Recognition of the acetyltransferase YpeA by a nanobody

A helical surface rich in alanine poses a problem for any binding partner, because methyl groups offer little to grip and cannot form hydrogen bonds. The site considered here, on the bacterial acetyltransferase YpeA, combines such a surface with a few larger aliphatic groups, some polar side chains and neighbouring loops.

Target sequence: MKIRPFQPADEAGVIALWQACGLTRPWNDPHRDIQRKLGEQPELFLVATGADGALLGSAMVGFDGHRGWVYYLAVSPDHRRMAIGRALMHEAERLLTERGCPKINLLVRSSNAEVVAFYRRLGYTQDDVISLGRRLIHDT

Starting nanobody sequence: QLQLVESGGGLVQAGGSLRLSCTASGSIMVMGWFRQGPGKEREFVAYIFPESGKIYYADSVKGRFTISRDNAKNTLYLQMNSLKSEDTAVYYCAAISPRRIGHMVWGKGTRVTVSS

Predicted structure:
């Protein structure tokens, strides 16, 4: 298994993986999300590939100068899900640590106990905060 | 096993048109075309997600190429208009089955040559 930066030829496979993992939403265009990320720390947009070149997973990583962020952590349902997810998060932590990032934040839907359990095994804990958002640009 | 059969490549003069087809032998989550020109890396051309109907084009072909699908025949078409010499490449059909997410299946490729 190899973890490397996203390349444009990966896009169709990455979007397919996101859809299969339930990570796409009607109000977000995944192509536009990728185009925006390619303009911002593209070396932190990660893919995991197998020996045959199969796309096993993705992680969209960023550092905003205060915190690291992980979005679009996706792992193929047909592969070693936990090990691939762990490897992607370990690489995200390594890359953010190199940049002097002191903490990673991420968001999980409160109803997704399985994903919460995954992150807890990796040493992530729930913060005592409320997440608030406002839409600035409509993709649709 | 998902299998892909392409056809429609050939020799065409600059400014001309050509239509590629690709027939799939199974269910499709995403299907489209990639191309590899002489001495170049493989790049995507266009792809479609059949369930949603969402279509994406590479910037280099937008406005000149049109992807379409015949669901009854499980066949994808690429209409290539206003062809240029830089469109010369081997064109590959590619697809992902919903049964094997992350595994892209490739056709054998069909050669398109655009002469001046």
């Amino acid at each position: 298994m190899k973890i490397r930066p996203f390349q444009p030829a990966d896009e169709a496979g990455v979007i397919a993986l996101w859809q299969a993992c339930g990570l796409t939403r009607p109000w977000n265009d995944p192509h536009r999300d990728i185009q925006r990320k390619l303009g911002e720390q593209p070396e932190l947009f990660l893919v995991a590939t197998g020996a045959d070149g199969a796309l096993l997973g993705s992680a969209m990583v960023g550092f905003d100068g205060h915190r690291g962020w992980v979005y679009y952590l996706a792992v193929s349902p047909d592969h070693r899900r936990m090990a691939i997810g762990r490897a992607l998060m370990h690489e995200a932590e390594r890359l953010l640590t190199e940049r002097g990032c002191p903490k990673i934040n991420l968001l999980v839907r409160s109803s997704n106990a399985e994903v919460v359990a995954f992150y807890r095994r990796l040493g992530y804990t729930q913060d005592d905060v409320i997440s608030l958002g406002r839409r600035l640009i409509h993709d649709t | 096993q998902l299998q892909l059969v392409e056809s429609g490549g050939g020799l065409v003069q600059a400014g001309g048109s050509l239509r590629l087809s690709c027939t799939a032998s199974g269910s499709i989550m995403v299907m489209g075309w990639f191309r590899q020109g002489p001495g170049k890396e493989r790049e995507f051309v266009a792809y479609i997600f059949p369930e949603s109907g969402k279509i994406y084009y590479a910037d280099s072909v937008k406005g000149r190429f049109t992807i379409s699908r015949d669901n009854a025949k499980n066949t994808l078409y690429l209409q290539m208009n206003s062809l240029k010499s830089e469109d010369t490449a081997v064109y590959y059909c590619a697809a992902i089955s919903p049964r094997r997410i992350g595994h892209m299946v490739w056709g054998k490729g069909t050669r398109v040559t655009v002469s001046s």

All structures and outcomes are computed rather than measured, with each mutation's effect inferred from a prediction of the interface. Residues are numbered sequentially along each chain, not by an antibody scheme. Each variant is compared with the parent sequence from which it is made, meaning the best design up to that point.

1. With R99I, the binder's predicted hold on the target loosens. Neither Arg99 of the binder nor the isoleucine that replaces it makes a steady contact with YpeA, so the contacts do not explain the loss. The parent sequence keeps its arginine.

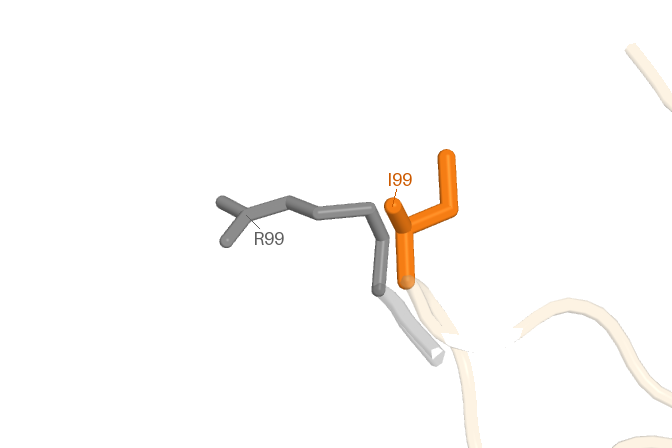
R99I is shown with the old side chain in gray and the new one in orange, while target residues, blue in other close-ups, are too distant to be drawn. The close-ups each come from a single predicted structure, whose polar contacts are dashed; a bond that most other predictions lack is treated as absent in the text.

2. Binding after I101Q is predicted to be much weaker. The binder's Ile101 rests against Leu17 and Ala20 of the target, and its backbone forms a hydrogen bond to the target's Ser76. With glutamine, no reliable complex emerges. A polar amide is probably a poor partner for these hydrocarbon groups, which cannot replace the water it would shed, and Ile101 stays.

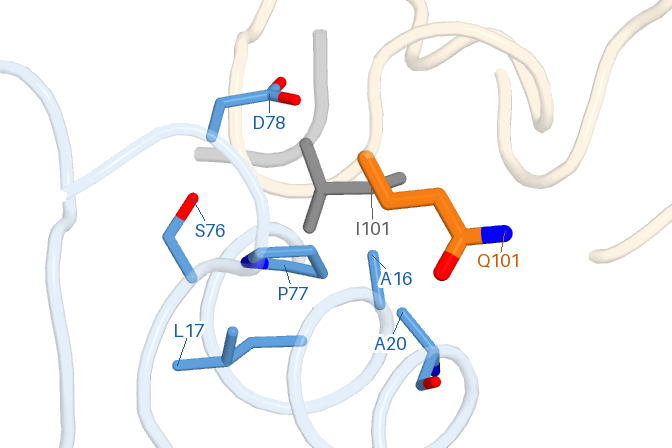
I101Q is shown with target residues including Leu17, Ala20 and Ser76.

3. Relative to the parent sequence, Y47E is expected to bind far worse. The binder's Tyr47 lies against Glu11 and Ala12 of the target and hydrogen-bonds to Glu11, whereas the variant cannot be placed with confidence. Glutamate removes the ring and would bring a negative charge toward another carboxylate, a likely source of repulsion. The mutation is discarded.

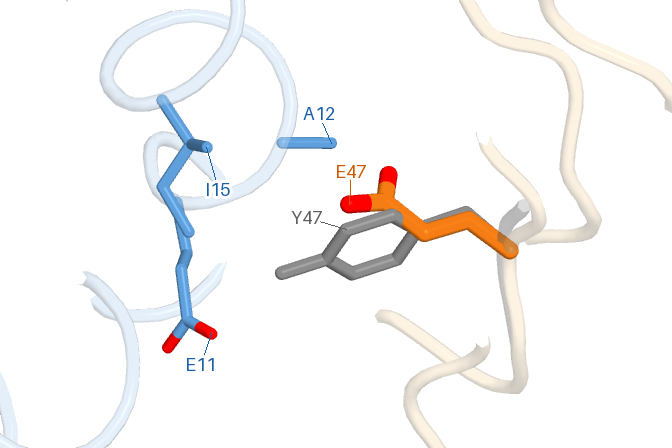
Y47E, laid onto the parent's pose, is shown with target residues Glu11, Ala12 and Ile15.

4. Predicted affinity for the R99S variant stays about the same. Serine just grazes the target's Asp78, where arginine has no lasting contact. The positive charge thus appears dispensable, and its removal alone is unlikely to account for the isoleucine result. With no clear gain, the parent sequence stands.

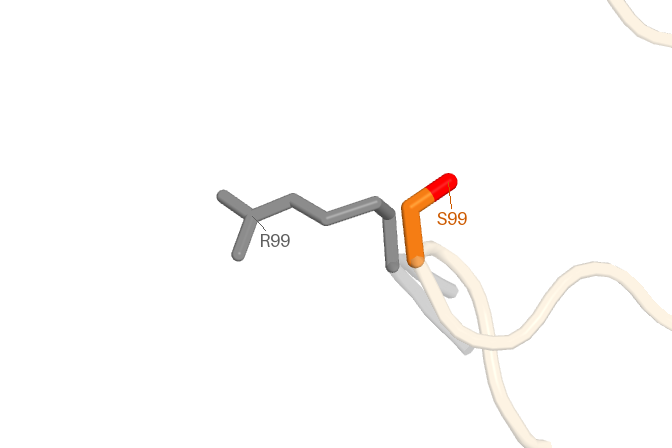
R99S is shown with no target residue near enough to be drawn.

5. The expectation is that I101R greatly weakens binding. Isoleucine's fit against the target's Leu17 and Ala20 gives way to an uncertain orientation of the binder. Arginine is long, charged and strongly hydrated, which plausibly makes it unsuitable for this nonpolar patch, and it is not adopted.

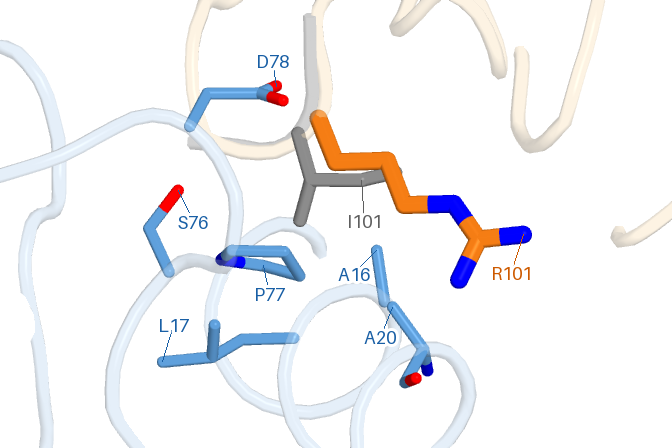
I101R, laid onto the parent's pose, is shown with target residues including Leu17, Ala20 and Asp78.

6. With Y47W, the modelled hold on the target loosens sharply, and no dependable binding geometry remains. Tryptophan is aromatic, but it is bulkier than tyrosine and has no hydroxyl to offer the target's Glu11. Aromatic character alone seems insufficient beside Glu11 and Ala12, so the binder retains Tyr47.

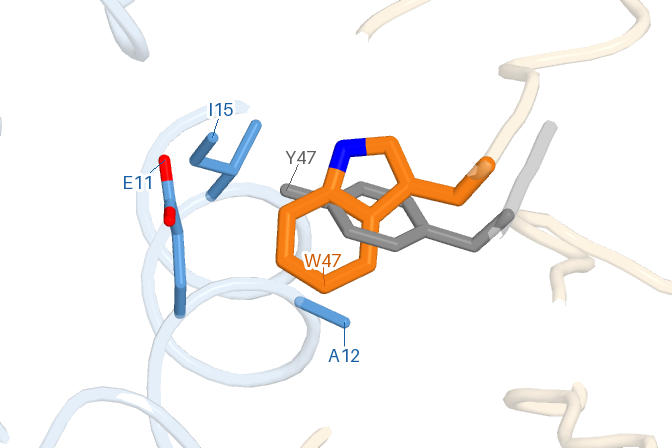
Y47W is shown with target residues Glu11, Ala12 and Ile15.

7. Binding after V30Y is computed to be far weaker. The binder's Val30 only brushes Ala12 and Ala16 of the target, yet the tyrosine variant has no well-defined place on YpeA. A light contact need not imply spare room, and a large ring may keep the binder from approaching the helix. Val30 is kept.

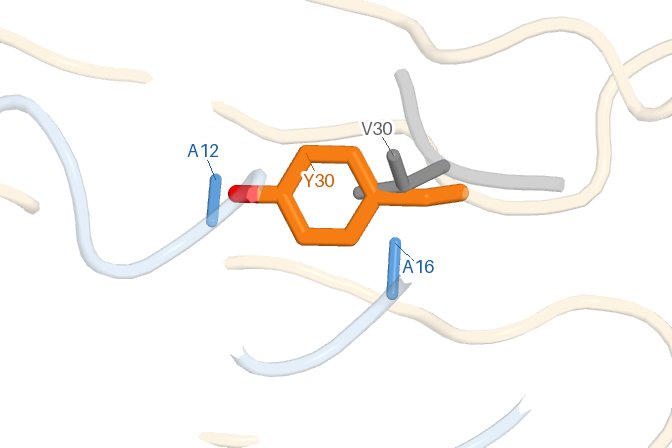
V30Y is shown with target residues Ala12 and Ala16.

8. Compared with the parent sequence, I101H is predicted to bind much worse. The modelled complex becomes too uncertain for contacts to be assigned. A flat, polar imidazole presumably cannot reproduce the fit of a branched hydrocarbon against the target's Leu17 and Ala20, and the variant is set aside.

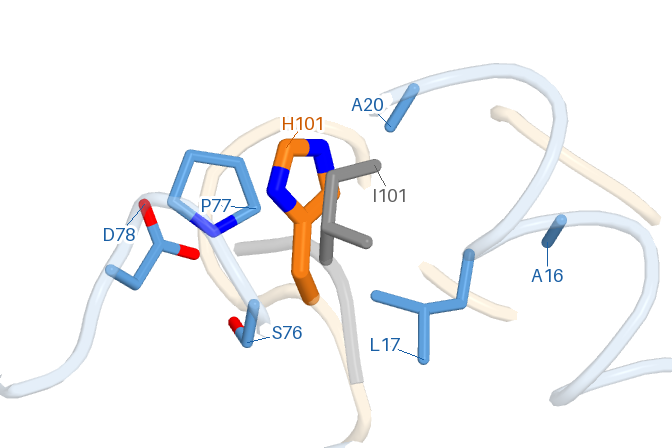
I101H is shown with target residues including Leu17, Ala20 and Ser76.

9. Predicted affinity for the M29Q variant goes down. The binder's Met29 lies along Ala16, Gln19 and Ala20 of the target. Glutamine still meets Ala16 and forms a hydrogen bond to Gln19, but loses the contact with Ala20. The new bond, which must compete with water, apparently fails to repay the lost nonpolar contact, so the mutation is dropped.

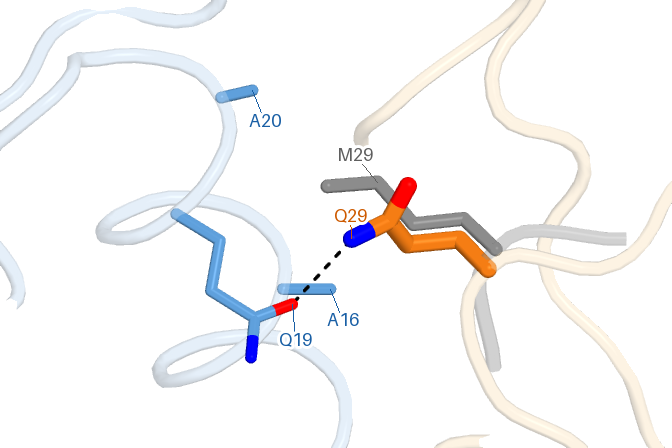
M29Q is shown with target residues Ala16, Gln19 and Ala20.

10. Y56N is expected to strengthen binding. The binder's Tyr56 leans on the target's His31, and asparagine preserves that contact while adding a hydrogen bond to the same residue. The short amide probably puts a polar group at a suitable distance from the histidine, which can act as donor or acceptor. This variant becomes the parent sequence.

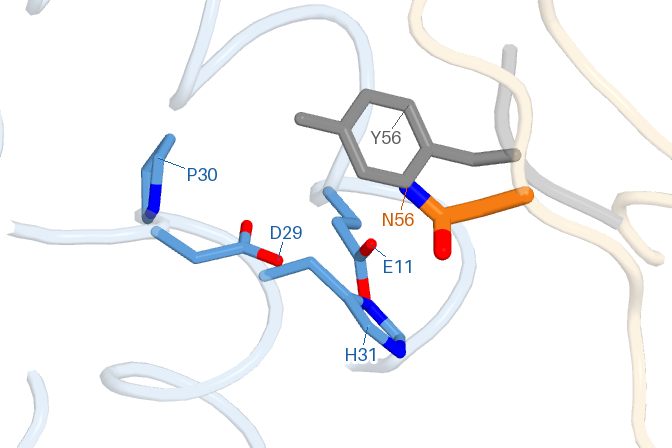
Y56N is shown with target residues Glu11, Asp29, Pro30 and His31.

11. With I96Y, the predicted grip on the target slackens greatly. The binder's Ile96 makes only glancing contact with the target's Gly13 and Ala16, and tyrosine leaves the arrangement of the two proteins unresolved. Such small target residues permit a close approach, which a long, rigid ring may obstruct. Ile96 remains.

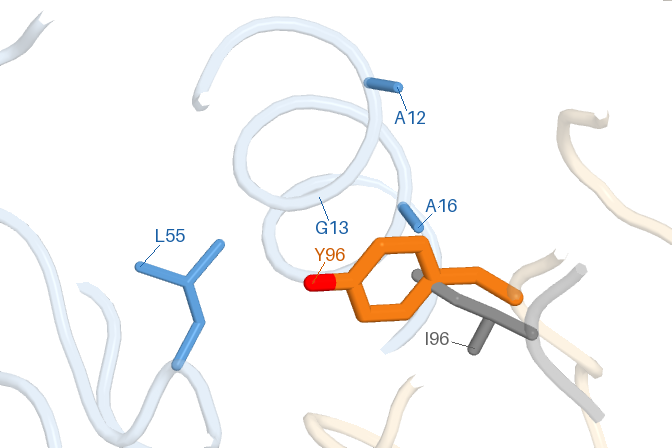
I96Y is shown with target residues Ala12, Gly13, Ala16 and Leu55.

12. Binding after Y47L is modelled as much weaker, and the variant finds no convincing position on the target. Leucine can neither hydrogen-bond through its side chain to the target's Glu11 nor present a flat face to Glu11 and Ala12. Hydrophobicity alone appears to be no substitute for tyrosine, which is retained.

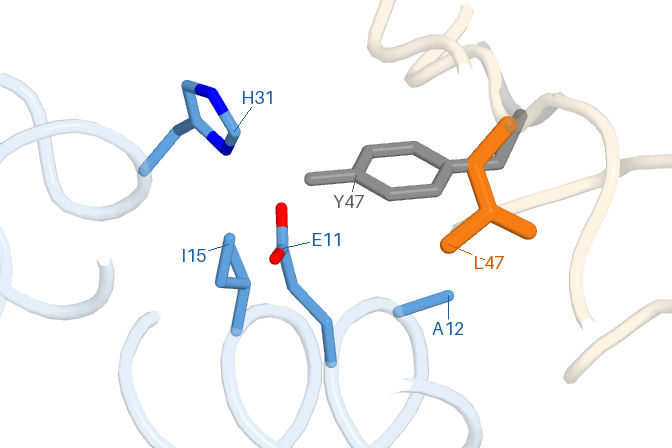
Y47L, laid onto the parent's pose, is shown with target residues Glu11, Ala12, Ile15 and His31.

13. Relative to the parent sequence, I101F is expected to bind far worse. Ile101 still sits against the target's Leu17 and Ala20 in this parent, but phenylalanine yields no trustworthy complex. Since both side chains are nonpolar, the patch seems to select for size and shape as well as polarity. The mutation is not kept.

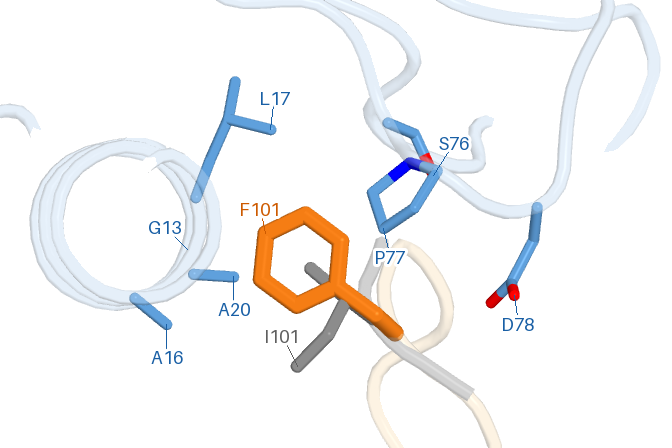
I101F is shown with target residues including Ala16, Leu17 and Ala20.

14. Predicted affinity for the F49W variant falls steeply. The binder's Phe49 covers Ile15, Ala16 and Gln19 of the target, and tryptophan meets the same residues, so the contacts do not account for the fall. The larger ring might fit less comfortably against the helix, though that is conjecture. Phe49 stays.

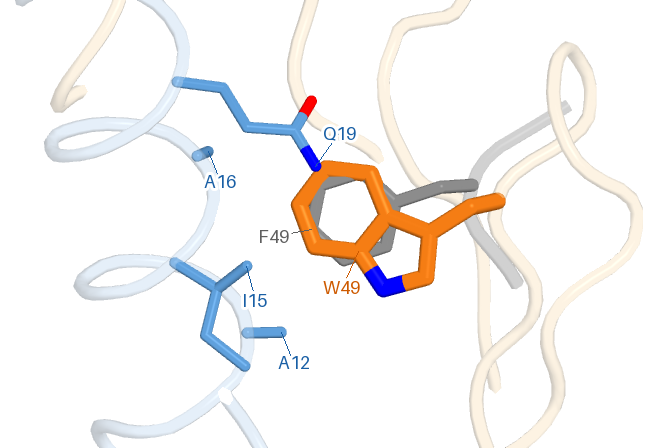
F49W is shown with target residues Ala12, Ile15, Ala16 and Gln19.

15. I101R, now made in the parent carrying Asn56, is expected to weaken binding severely. The isoleucine contacts with the target's Leu17 and Ala20 again give way to an ill-defined complex. The gain at binder position 56 apparently cannot offset a long, charged side chain here, and the parent sequence is unchanged.

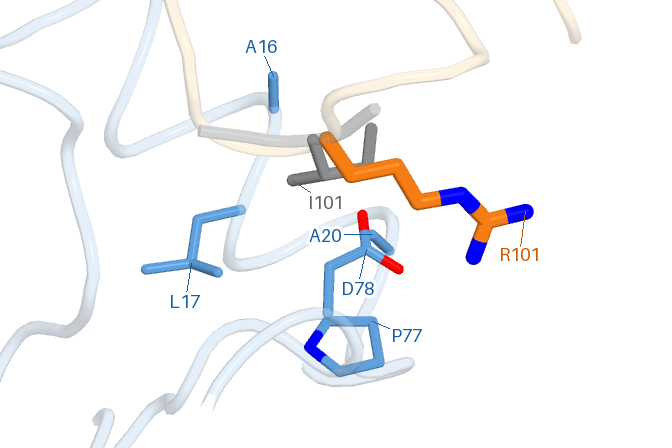
I101R is shown with target residues including Leu17, Ala20 and Asp78.

16. With I96S, the computed hold on the target loosens greatly. Isoleucine's slight contact with the target's Gly13 and Ala16 is exchanged for no credible binding mode, so it is kept. Since both a larger and a smaller replacement fare badly, Ile96 may fill a closely defined space or support the binder loop that carries Ile101.

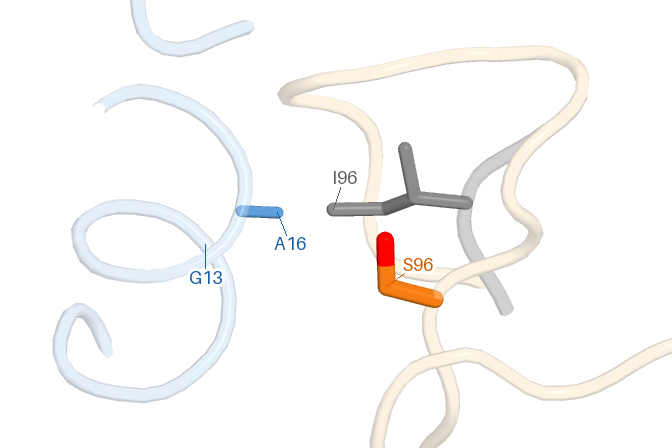
I96S is shown with target residues Gly13 and Ala16.

17. Binding after M29V is predicted to be stronger. In the current parent, the binder's Met29 rests only on the target's Ala16. Valine keeps that contact, and the neighbouring Val30 of the binder now settles against the target's Ala12. A shorter, less flexible nonpolar side chain may let this segment sit closer to the helix. The variant, carrying both Val29 and Asn56, becomes the parent sequence.

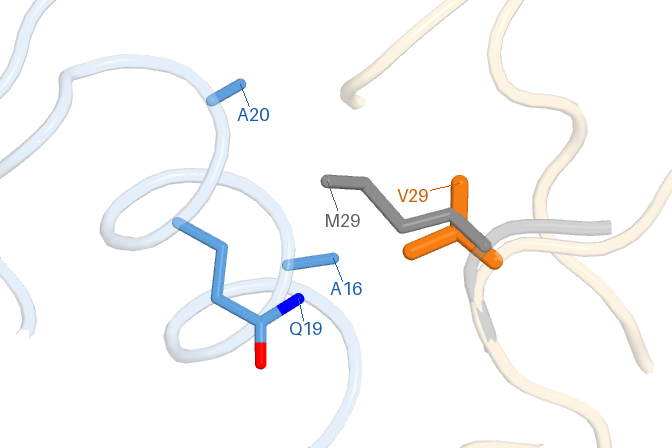
M29V is shown with target residues Ala16, Gln19 and Ala20.

18. Against this new parent sequence, Y47L is predicted to bind far worse. Tyr47 still lies on the target's Glu11 and Ala12 and hydrogen-bonds to Glu11, while leucine again leaves the binder's placement in doubt. The improvement at position 29 does not seem to lessen the dependence on tyrosine, and the mutation is discarded.

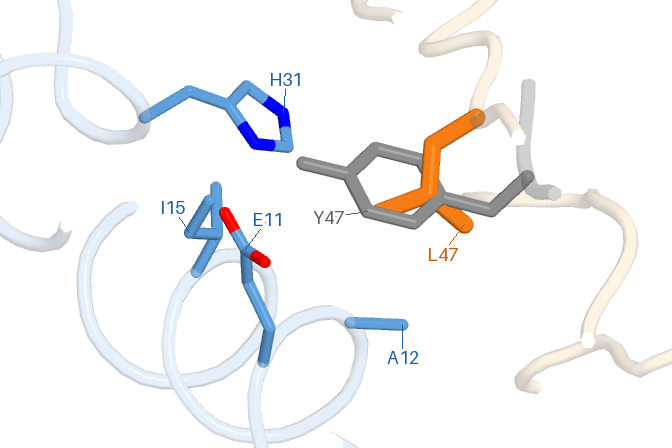
Y47L is shown with target residues Glu11, Ala12, Ile15 and His31.

The best design carries M29V and Y56N. Its interface is modelled with confidence, and it is predicted to bind far better than the starting nanobody.

Final sequence: QLQLVESGGGLVQAGGSLRLSCTASGSIVVMGWFRQGPGKEREFVAYIFPESGKINYADSVKGRFTISRDNAKNTLYLQMNSLKSEDTAVYYCAAISPRRIGHMVWGKGTRVTVSS

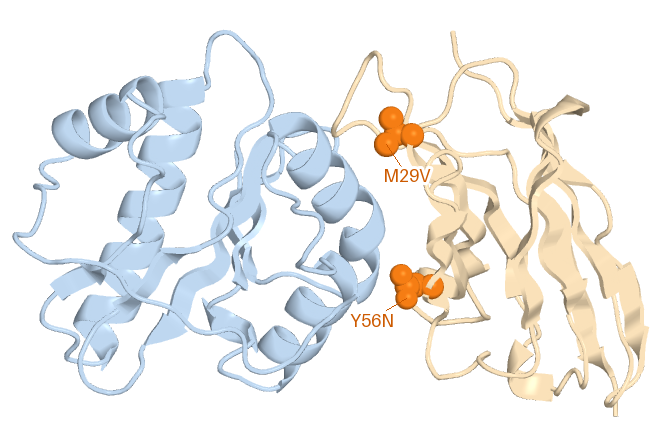
The whole final complex is shown with the target in pale blue, the binder in pale orange and the side chains introduced by M29V and Y56N as orange spheres.

The predictions favor closely fitted nonpolar side chains along the target's alanine-rich helix. These are the binder's Ile101 on the target's Leu17 and Ala20, Phe49 across Ile15, Ala16 and Gln19, and compact valines at positions 29 and 30 against Ala16 and Ala12, respectively. Ile96 is also preferred, despite its light contact. For polar recognition, they favor side chains that both pack and hydrogen-bond: Tyr47 at the target's Glu11, and Asn56 at its His31. The final model also places the binder's Phe34 on the target's Ala9 and His103 on Ala54, and joins the backbones of binder Gly102 and target Leu55 by a hydrogen bond, although no variant tests these positions.

The predictions disfavor polar, charged or aromatic replacements for Ile101, every tested substitute for Tyr47, added bulk at binder positions 30, 49 and 96, serine at 96 and glutamine at 29. Position 99 accepts serine but not isoleucine, with no gain from either. On this surface, a hydrogen bond appears most useful when it preserves the packing around it.